The target was a bacterial protein of the C_GCAxxG_C_C family, with this sequence: MSTAKIAGELFDEGLSCTRSVLQATGGSINQEVLAATAGFSCGIGKSGCLCGAITGGVMALGLNWRADRSADLIAAFKEAFETTCCRGLSKSYEWMSEEHQGNCRKLTVATAGMVEKLLYDLE

The starting binder was a 115-residue nanobody, numbered here sequentially rather than by an antibody scheme: QVQLQESGGGLVQAGGSLRLSCAVSGITVSRFATYWYRQAPGKQRELVAIILPLGGTYYADSAKGRFTISRDNTKNTVYLQMDNLKPEDTAVYYCNAENPSRNYWGQGTQVTVSS

Modelled complex:
């Protein structure tokens, strides 16, 4: 099962964007690290930037000794969505609406797919 | 001094199993992405499987469902369990440990699958 599909399933179970992307990459993730994802979720405590899916991806890269690929993740995300800020990504949706959650799910799934490619040096 | 030593290869009948080991010294293997590659005579080296530092795994299509990569951090060793072997799996198998700064290869172990 792909990392993107797993991240979507975790999000549907109620996990944050950050935790969903991070856990979807698999492996043994320390519970303290999982708890730390709470600080990044909701655009860093609803401050409006940075997208929590991205921060989960950056954590996954760092924990797998691929931190050198973090800029590539940002570049791929900007190419797909233009901005990394929740304010821009969510400006058309009411906070916590079904449409807002659907958009967050889409961002989570896409980001997990980007992270998988970077972690394994895929095309 | 860093050493990657493959073992566990040999001759096996089609349908059989082998377990390859890559014993690592001089580095902590769980801080590297670790790969199994194989190279058959007259062919290019191809990826078989990957295990990441946190234990995530990836398999080439030819290996999915038949091969399993794993790691024992206390023994600093990476394994490739190969089941339902086919003559097409005949190759020299290499382990490789890589991070952004460093790249290490073993010398390989021969796997021969007879029909």
């Amino acid at each position: 099962m792909s990392t993107a599909k797993i991240a979507g399933e975790l999000f549907d179970e109620g996990l944050s964007c950050t935790r969903s992307v991070l856990q979807a990459t698999g492996g043994s993730i320390n519970q303290e690290v999982l708890a730390a994802t709470a600080g990044f979720s909701c655009g860093i405590g609803k401050s409006g930037c940075l997208c929590g899916a991205i921060t989960g991806g950056v954590m996954a890269l760092g924990l797998n000794w691929r931190a050198d690929r973090s800029a590539d993740l940002i570049a791929a995300f900007k190419e797909a969505f233009e901005t990394t800020c929740c304010r821009g990504l969510s400006k058309s949706y009411e906070w916590m609406s079904e449409e807002h959650q659907g958009n967050c799910r889409k961002l989570t799934v896409a980001t997990a797919g980007m992270v998988e490619k970077l972690l394994y040096d895929l095309e | 001094q860093v050493q990657l030593q493959e073992s566990g290869g040999g001759l096996v009948q089609a349908g059989g199993s082998l377990r390859l080991s890559c014993a690592v010294s001089g580095i902590t293997v769980s801080r590297f992405a670790t790969y199994w590659y194989r190279q058959a005579p007259g062919k290019q080296r191809e990826l078989v499987a990957i295990i990441l530092p946190l234990g995530g795994t990836y398999y080439a299509d030819s290996a999915k469902g038949r091969f399993t990569i794993s790691r024992d951090n206390t023994k600093n060793t990476v394994y490739l369990q190969m089941d339902n072997l086919k003559p097409e799996d005949t190759a020299v198998y290499y382990c490789n440990a890589e991070n952004p700064s460093r790249n290490y290869w073993g010398q390989g172990t021969q796997v021969t699958v007879s029909s």

The site combined helix and loop residues from three stretches of the target: T25 to I29, L63 to D68, and L119 to L122. All structures and outcomes here were computed, so experiments might show different effects.

In the starting design, which served as the first lead, the binder's CDR2 reached all three stretches. CDR1 met target W65 and R66, while CDR3 lay beside target D68 and D121.

## Round 1: G55S

Against the target, the G55S variant was predicted to perform far worse than the current lead. G55 in CDR2 had only grazed target G27, yet with serine the binder could not be placed reliably. The loop may need glycine's small size or its unusual backbone freedom here.

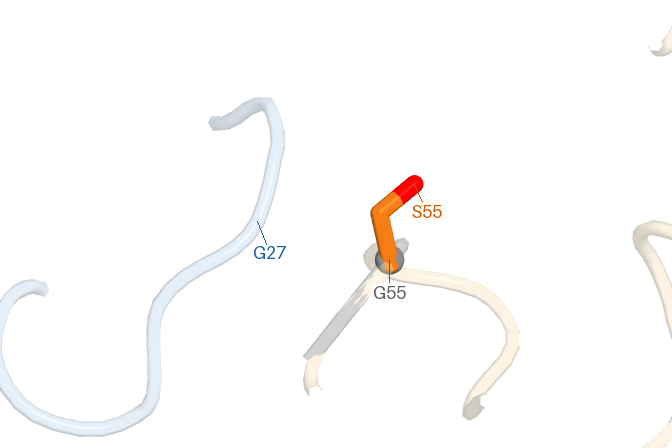
G55S laid onto the lead's pose near target G27, with the old side chain gray, the new one orange and target residues blue. The close-ups each come from a single predicted structure, whose polar contacts are dashed; a bond that most other predictions lack is treated as absent in the text.

## Round 2: G56Y

With G56Y, the binder was expected to bind much more weakly than the current lead. G56 in CDR2 had brushed target T25, G27 and Y120, whereas the variant had no dependable binding geometry. There was probably too little room for a side chain.

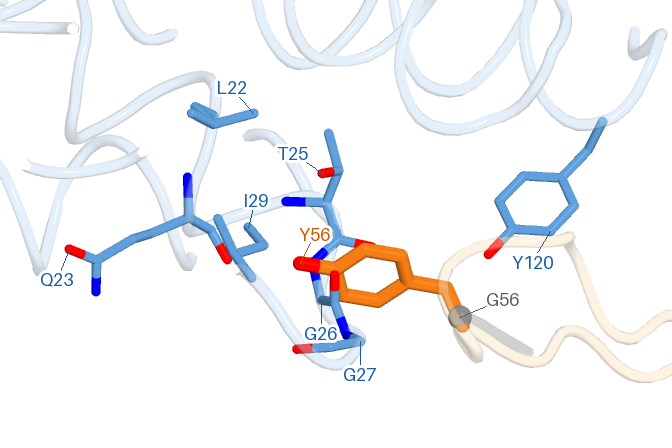
G56Y laid onto the lead's pose, with target residues including T25, G27 and Y120.

## Round 3: Y35H

Introducing Y35H improved predicted binding, and the variant became the current lead. Y35 in CDR1 had formed a hydrogen bond with target R66. Histidine made no lasting target contact, but binder P100 now rested against R66. The shorter side chain may have let the arginine settle against CDR3, although the contacts do not show why that exchange was favorable.

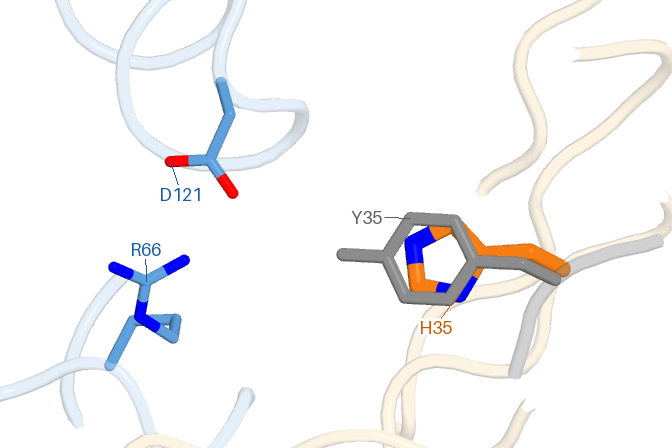
Y35H with target R66 and D121.

## Round 4: L54R/Y58N

Once L54R/Y58N was in the sequence, computed affinity was far lower. In CDR2, L54 had nestled against target I29, L63 and N64, with backbone hydrogen bonds to S28 and N64, and Y58 had leaned on target Y120 and L122. The variant found no convincing placement. Both swaps replaced hydrophobic surface with polar groups, and this round could not separate their effects.

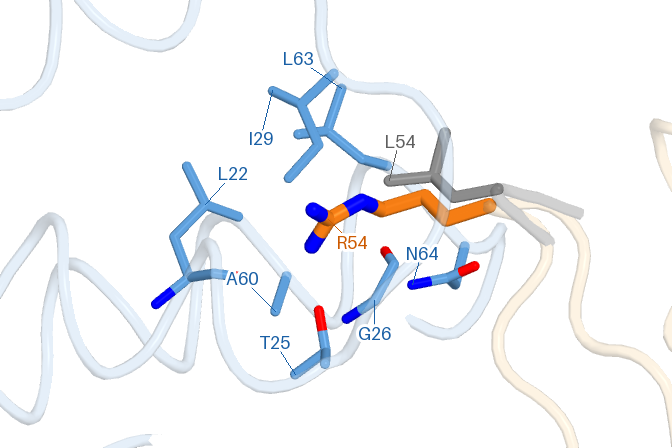
L54R from the double variant, laid onto the lead's pose near target I29, L63 and N64.

## Round 5: A33P

Applied to the current lead, A33P disfavored modelled binding. A33 in CDR1 had no persistent partner on the target. Proline made contact with target R66, while binder P100 lost its own contact with that residue. The trade may have been a poor one, or proline may have strained the backbone.

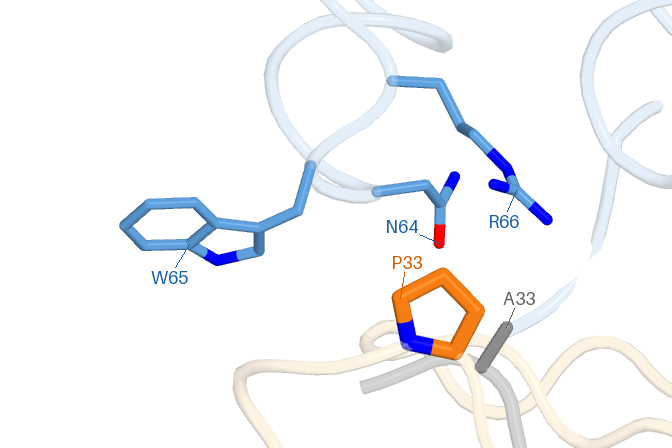
A33P with target N64, W65 and R66.

## Round 6: P100L

Compared with the current lead, P100L was predicted to be far worse. P100 in CDR3 had sat against target R66 and D68, and with leucine the binder's position became uncertain. Proline's compact ring restricts the backbone, so it may have held the loop in a shape that leucine could not maintain.

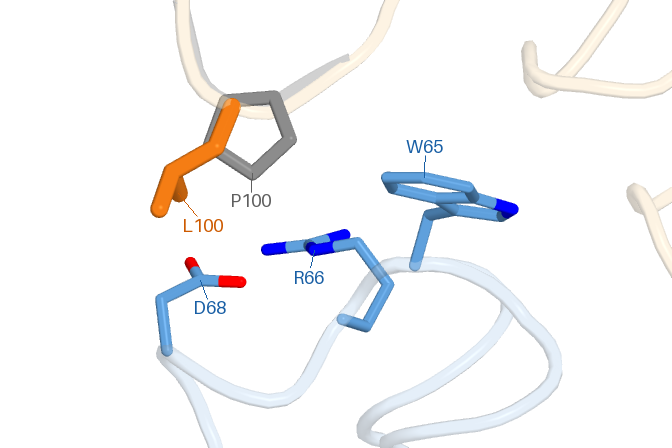
P100L laid onto the lead's pose near target W65, R66 and D68.

## Round 7: G56N

The G56N variant performed far worse than the current lead in the predictions. Glycine had lightly touched target T25, G26, G27 and Y120, while asparagine gave no trustworthy complex. A modest polar residue had now fared like a large aromatic one, which suggested a need for glycine itself.

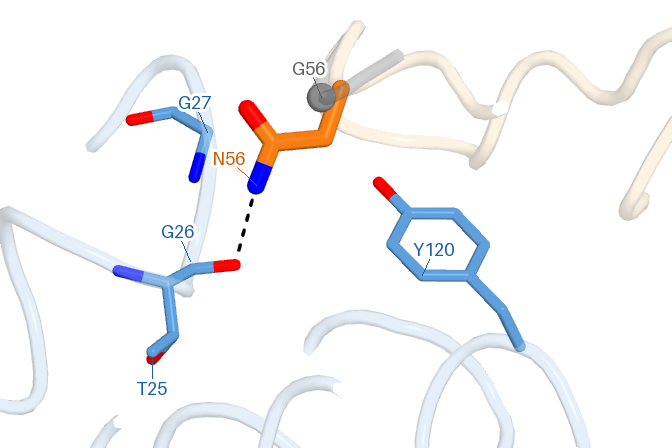
G56N with target T25, G26, G27 and Y120.

## Round 8: L52F/P53S

The binder carrying L52F/P53S was computed to bind much more weakly than the current lead. L52 had fitted against target N64, L119 and Y120, and P53 against target N64 and W65. No reliable arrangement emerged for the variant. Added bulk at position 52, lost rigidity at 53, or both could have disturbed CDR2.

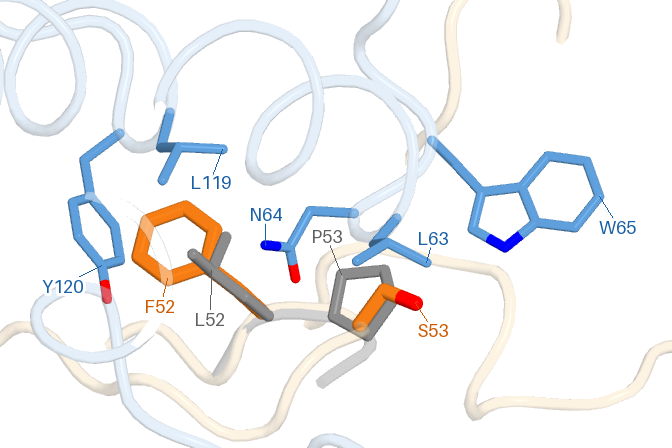
L52F/P53S laid onto the lead's pose near target N64, W65, L119 and Y120.

## Round 9: R31E/L54R

Introducing R31E/L54R brought a steep decline in predicted binding. R31 in CDR1 had lain against target W65, and L54 against target I29, L63 and N64, but the variant's contacts could not be assigned. Both variants containing L54R had fared badly, consistent with a charge being unwelcome in that largely hydrophobic spot. The charge reversal at position 31 may also have contributed.

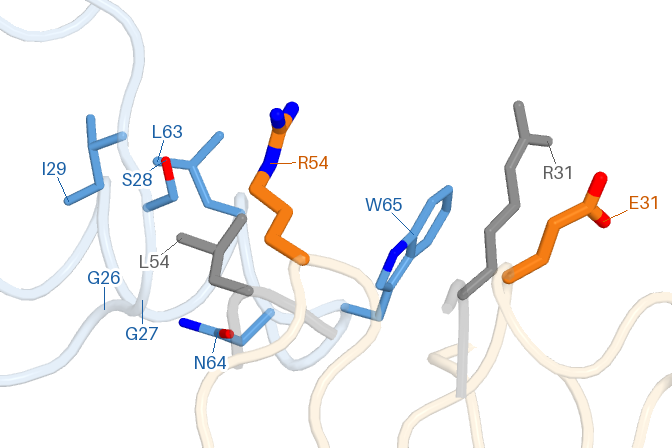
R31E/L54R with target residues including I29, L63, N64 and W65.

## Round 10: Y58N

With Y58N alone in the sequence, expected affinity was lower. Tyrosine had covered target Y120 and L122, and the variant lacked a well-defined placement, perhaps because asparagine was too short to reach them. The decline was smaller than in round 4, implying that L54R had added harm of its own there.

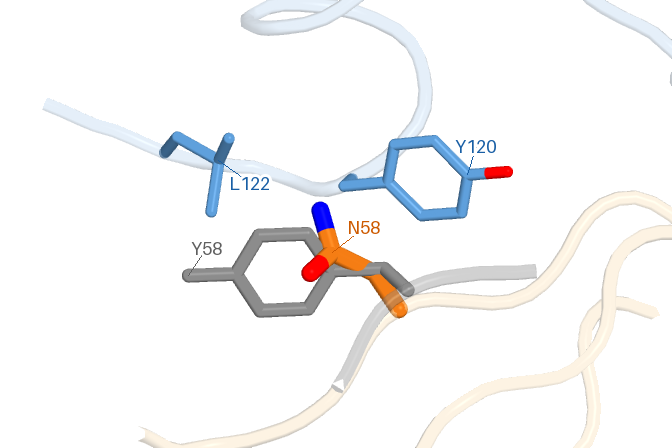
Y58N with target Y120 and L122.

## Round 11: I50F/L52W

Applied to the current lead, I50F/L52W strongly disfavored predicted binding. Both original CDR2 residues had touched target Y120, with L52 also meeting N64 and L119. The variant could not be positioned with confidence. Aromatic rings probably crowded this closely fitted region, though either swap could have been responsible.

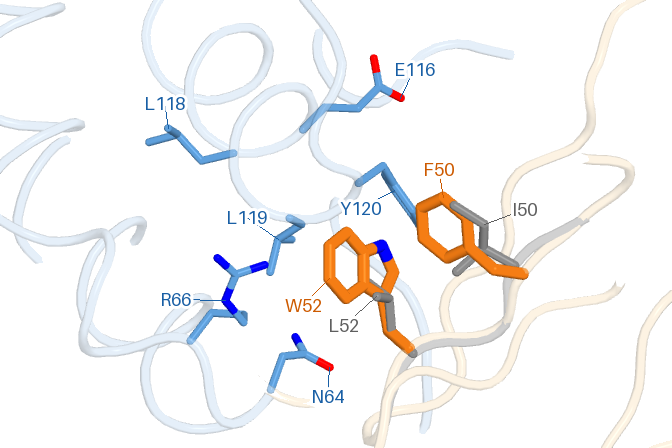
I50F/L52W laid onto the lead's pose near target N64, L119 and Y120.

## Round 12: A33R

Set against the current lead, A33R was predicted to be better, and it was carried forward with Y35H. Where alanine had made no stable contact, arginine lay against target D121, formed a salt bridge with it and donated a hydrogen bond to the backbone of target L119. These gains apparently outweighed the nearby positive charge of target R66.

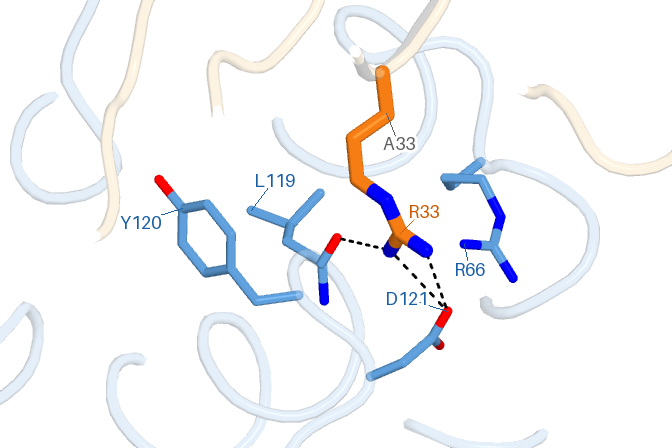
A33R with target R66, L119, Y120 and D121.

## Round 13: Y58K

The Y58K variant was modelled as performing about on par with the current lead, and it was not kept. Lysine retained the contact with target Y120, gave up L122 and gained a salt bridge with target E116. Its long carbon chain and charged tip may have made up for the missing ring in a way that asparagine could not.

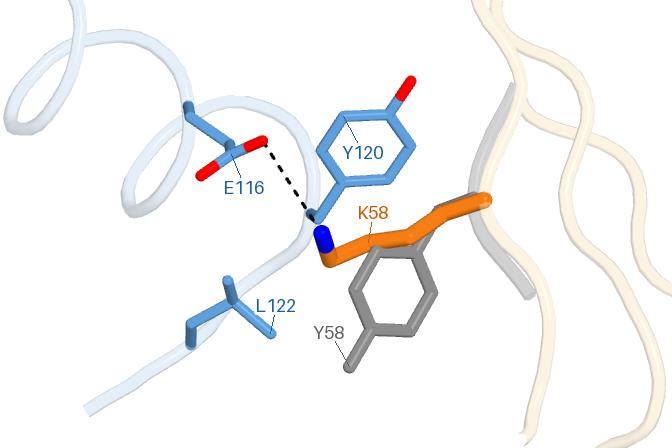
Y58K with target E116, Y120 and L122.

## Round 14: I50M/N99D

With I50M/N99D, the binder was predicted to bind more strongly, and it became the current lead. Methionine touched target Y120 as isoleucine had, and binder R33 gained a contact with the same tyrosine. Position 99 in CDR3 had no consistent target contact before or after. Flexible methionine may have eased the fit, or aspartate may have acted indirectly, but neither swap could be credited alone.

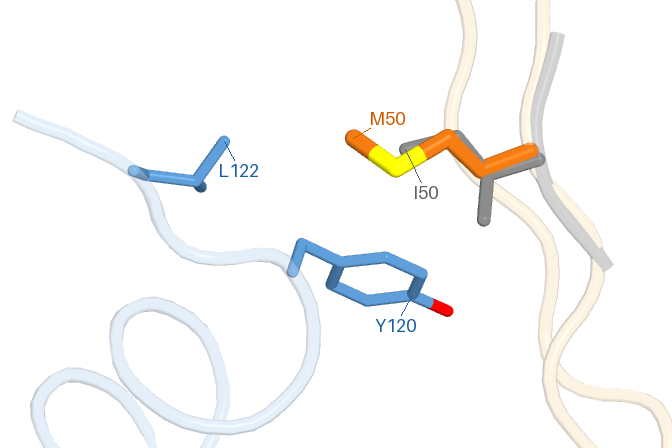
I50M from the double variant, with target Y120 and L122.

## Round 15: M50F

Introducing M50F caused a large drop in computed binding. Methionine had rested on target Y120, whereas phenylalanine left the binding geometry unresolved. Since both isoleucine and methionine fitted here, the rigid, wider ring was the likely problem, as it may have been in round 11.

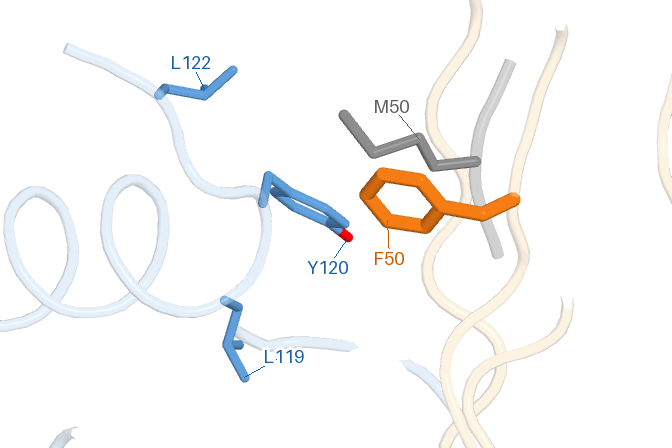
M50F with target L119, Y120 and L122.

## Round 16: M50I/Y58K

Once M50I/Y58K was in place, predicted affinity was essentially unchanged, and the current lead stood. Isoleucine preserved the contact with target Y120. Lysine met target Y120 and L122, as tyrosine had, and again paired with E116. Given the neutral result for Y58K earlier, this hinted that methionine was not essential and that N99D may have mattered in round 14.

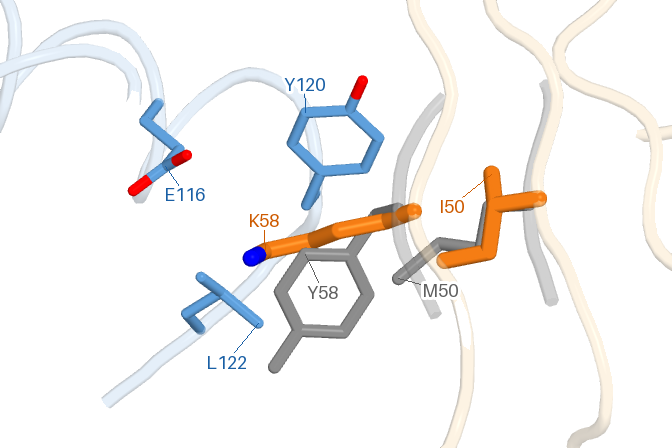
M50I/Y58K with target E116, Y120 and L122.

## Round 17: R31N

Applied to the current lead, R31N was expected to disfavor binding. Asparagine still touched target W65, while binder L54 shifted its close packing from target I29 to N64. Arginine's long, cationic side chain may suit a tryptophan ring better, but the contacts alone did not establish the cause.

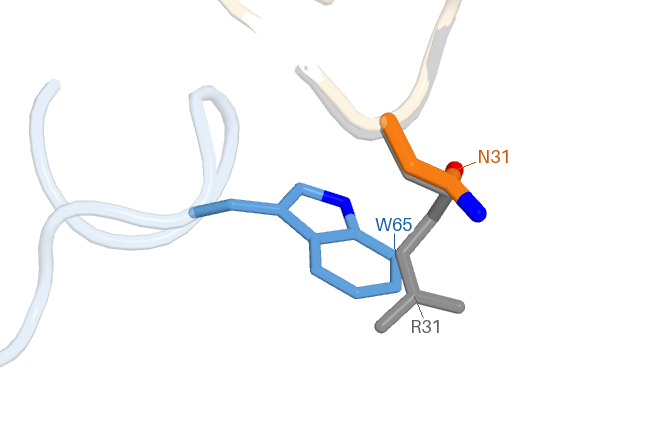
R31N with target W65.

## Round 18: L52I/Y58W

Relative to the current lead, L52I/Y58W came out far worse in the predictions. L52 had bridged target N64, L119 and Y120, and Y58 had met Y120 and L122, but the variant yielded no credible complex. Isoleucine's branching near the backbone or tryptophan's bulk could each have spoiled the fit around Y120.

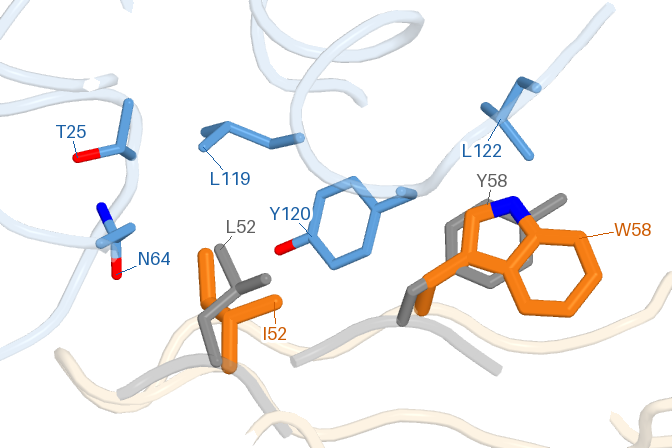
L52I/Y58W with target residues including N64, L119, Y120 and L122.

## The resulting design

The best design overall carried A33R/Y35H/I50M/N99D: QVQLQESGGGLVQAGGSLRLSCAVSGITVSRFRTHWYRQAPGKQRELVAMILPLGGTYYADSAKGRFTISRDNTKNTVYLQMDNLKPEDTAVYYCNAEDPSRNYWGQGTQVTVSS

It was predicted to bind far better than the starting nanobody, with moderate confidence in the modelled interface.

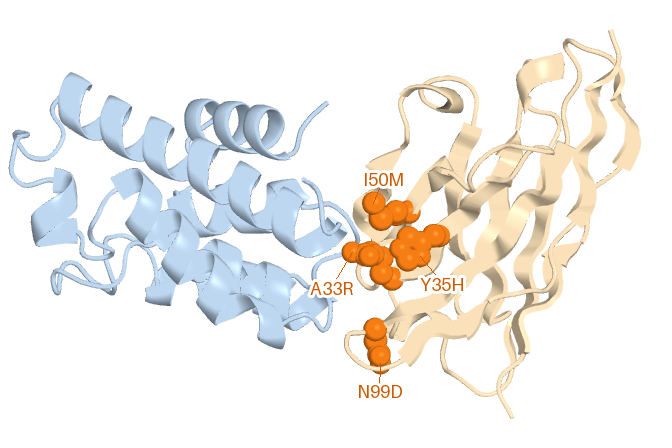
The whole final complex, with the target pale blue, the binder pale orange and side chains that differ from the start as orange spheres.

For this target, the predictions favored an interface carried by CDR2. Binder L54 lay against target I29 and L63 and made backbone hydrogen bonds, while L52 and P53 covered target N64, W65, L119 and Y120. Around Y120, binder position 50 suited methionine or isoleucine, and position 58 a long side chain, tyrosine or lysine. Positions 55 and 56 did best as glycine.

Outside CDR2, the predictions favored arginine at binder position 31 against target W65, arginine at 33 paired with target D121, histidine over tyrosine at 35, and proline at 100 against target R66 and D68. Aspartate at 99 was favored as part of a pair with M50. The changes to avoid were side chains added to the two glycines, phenylalanine at 50, arginine at 54, asparagine at 31 or 58, proline at 33 and leucine at 100. Replacing L52 or P53 also looked risky, although those swaps were tried only in combinations.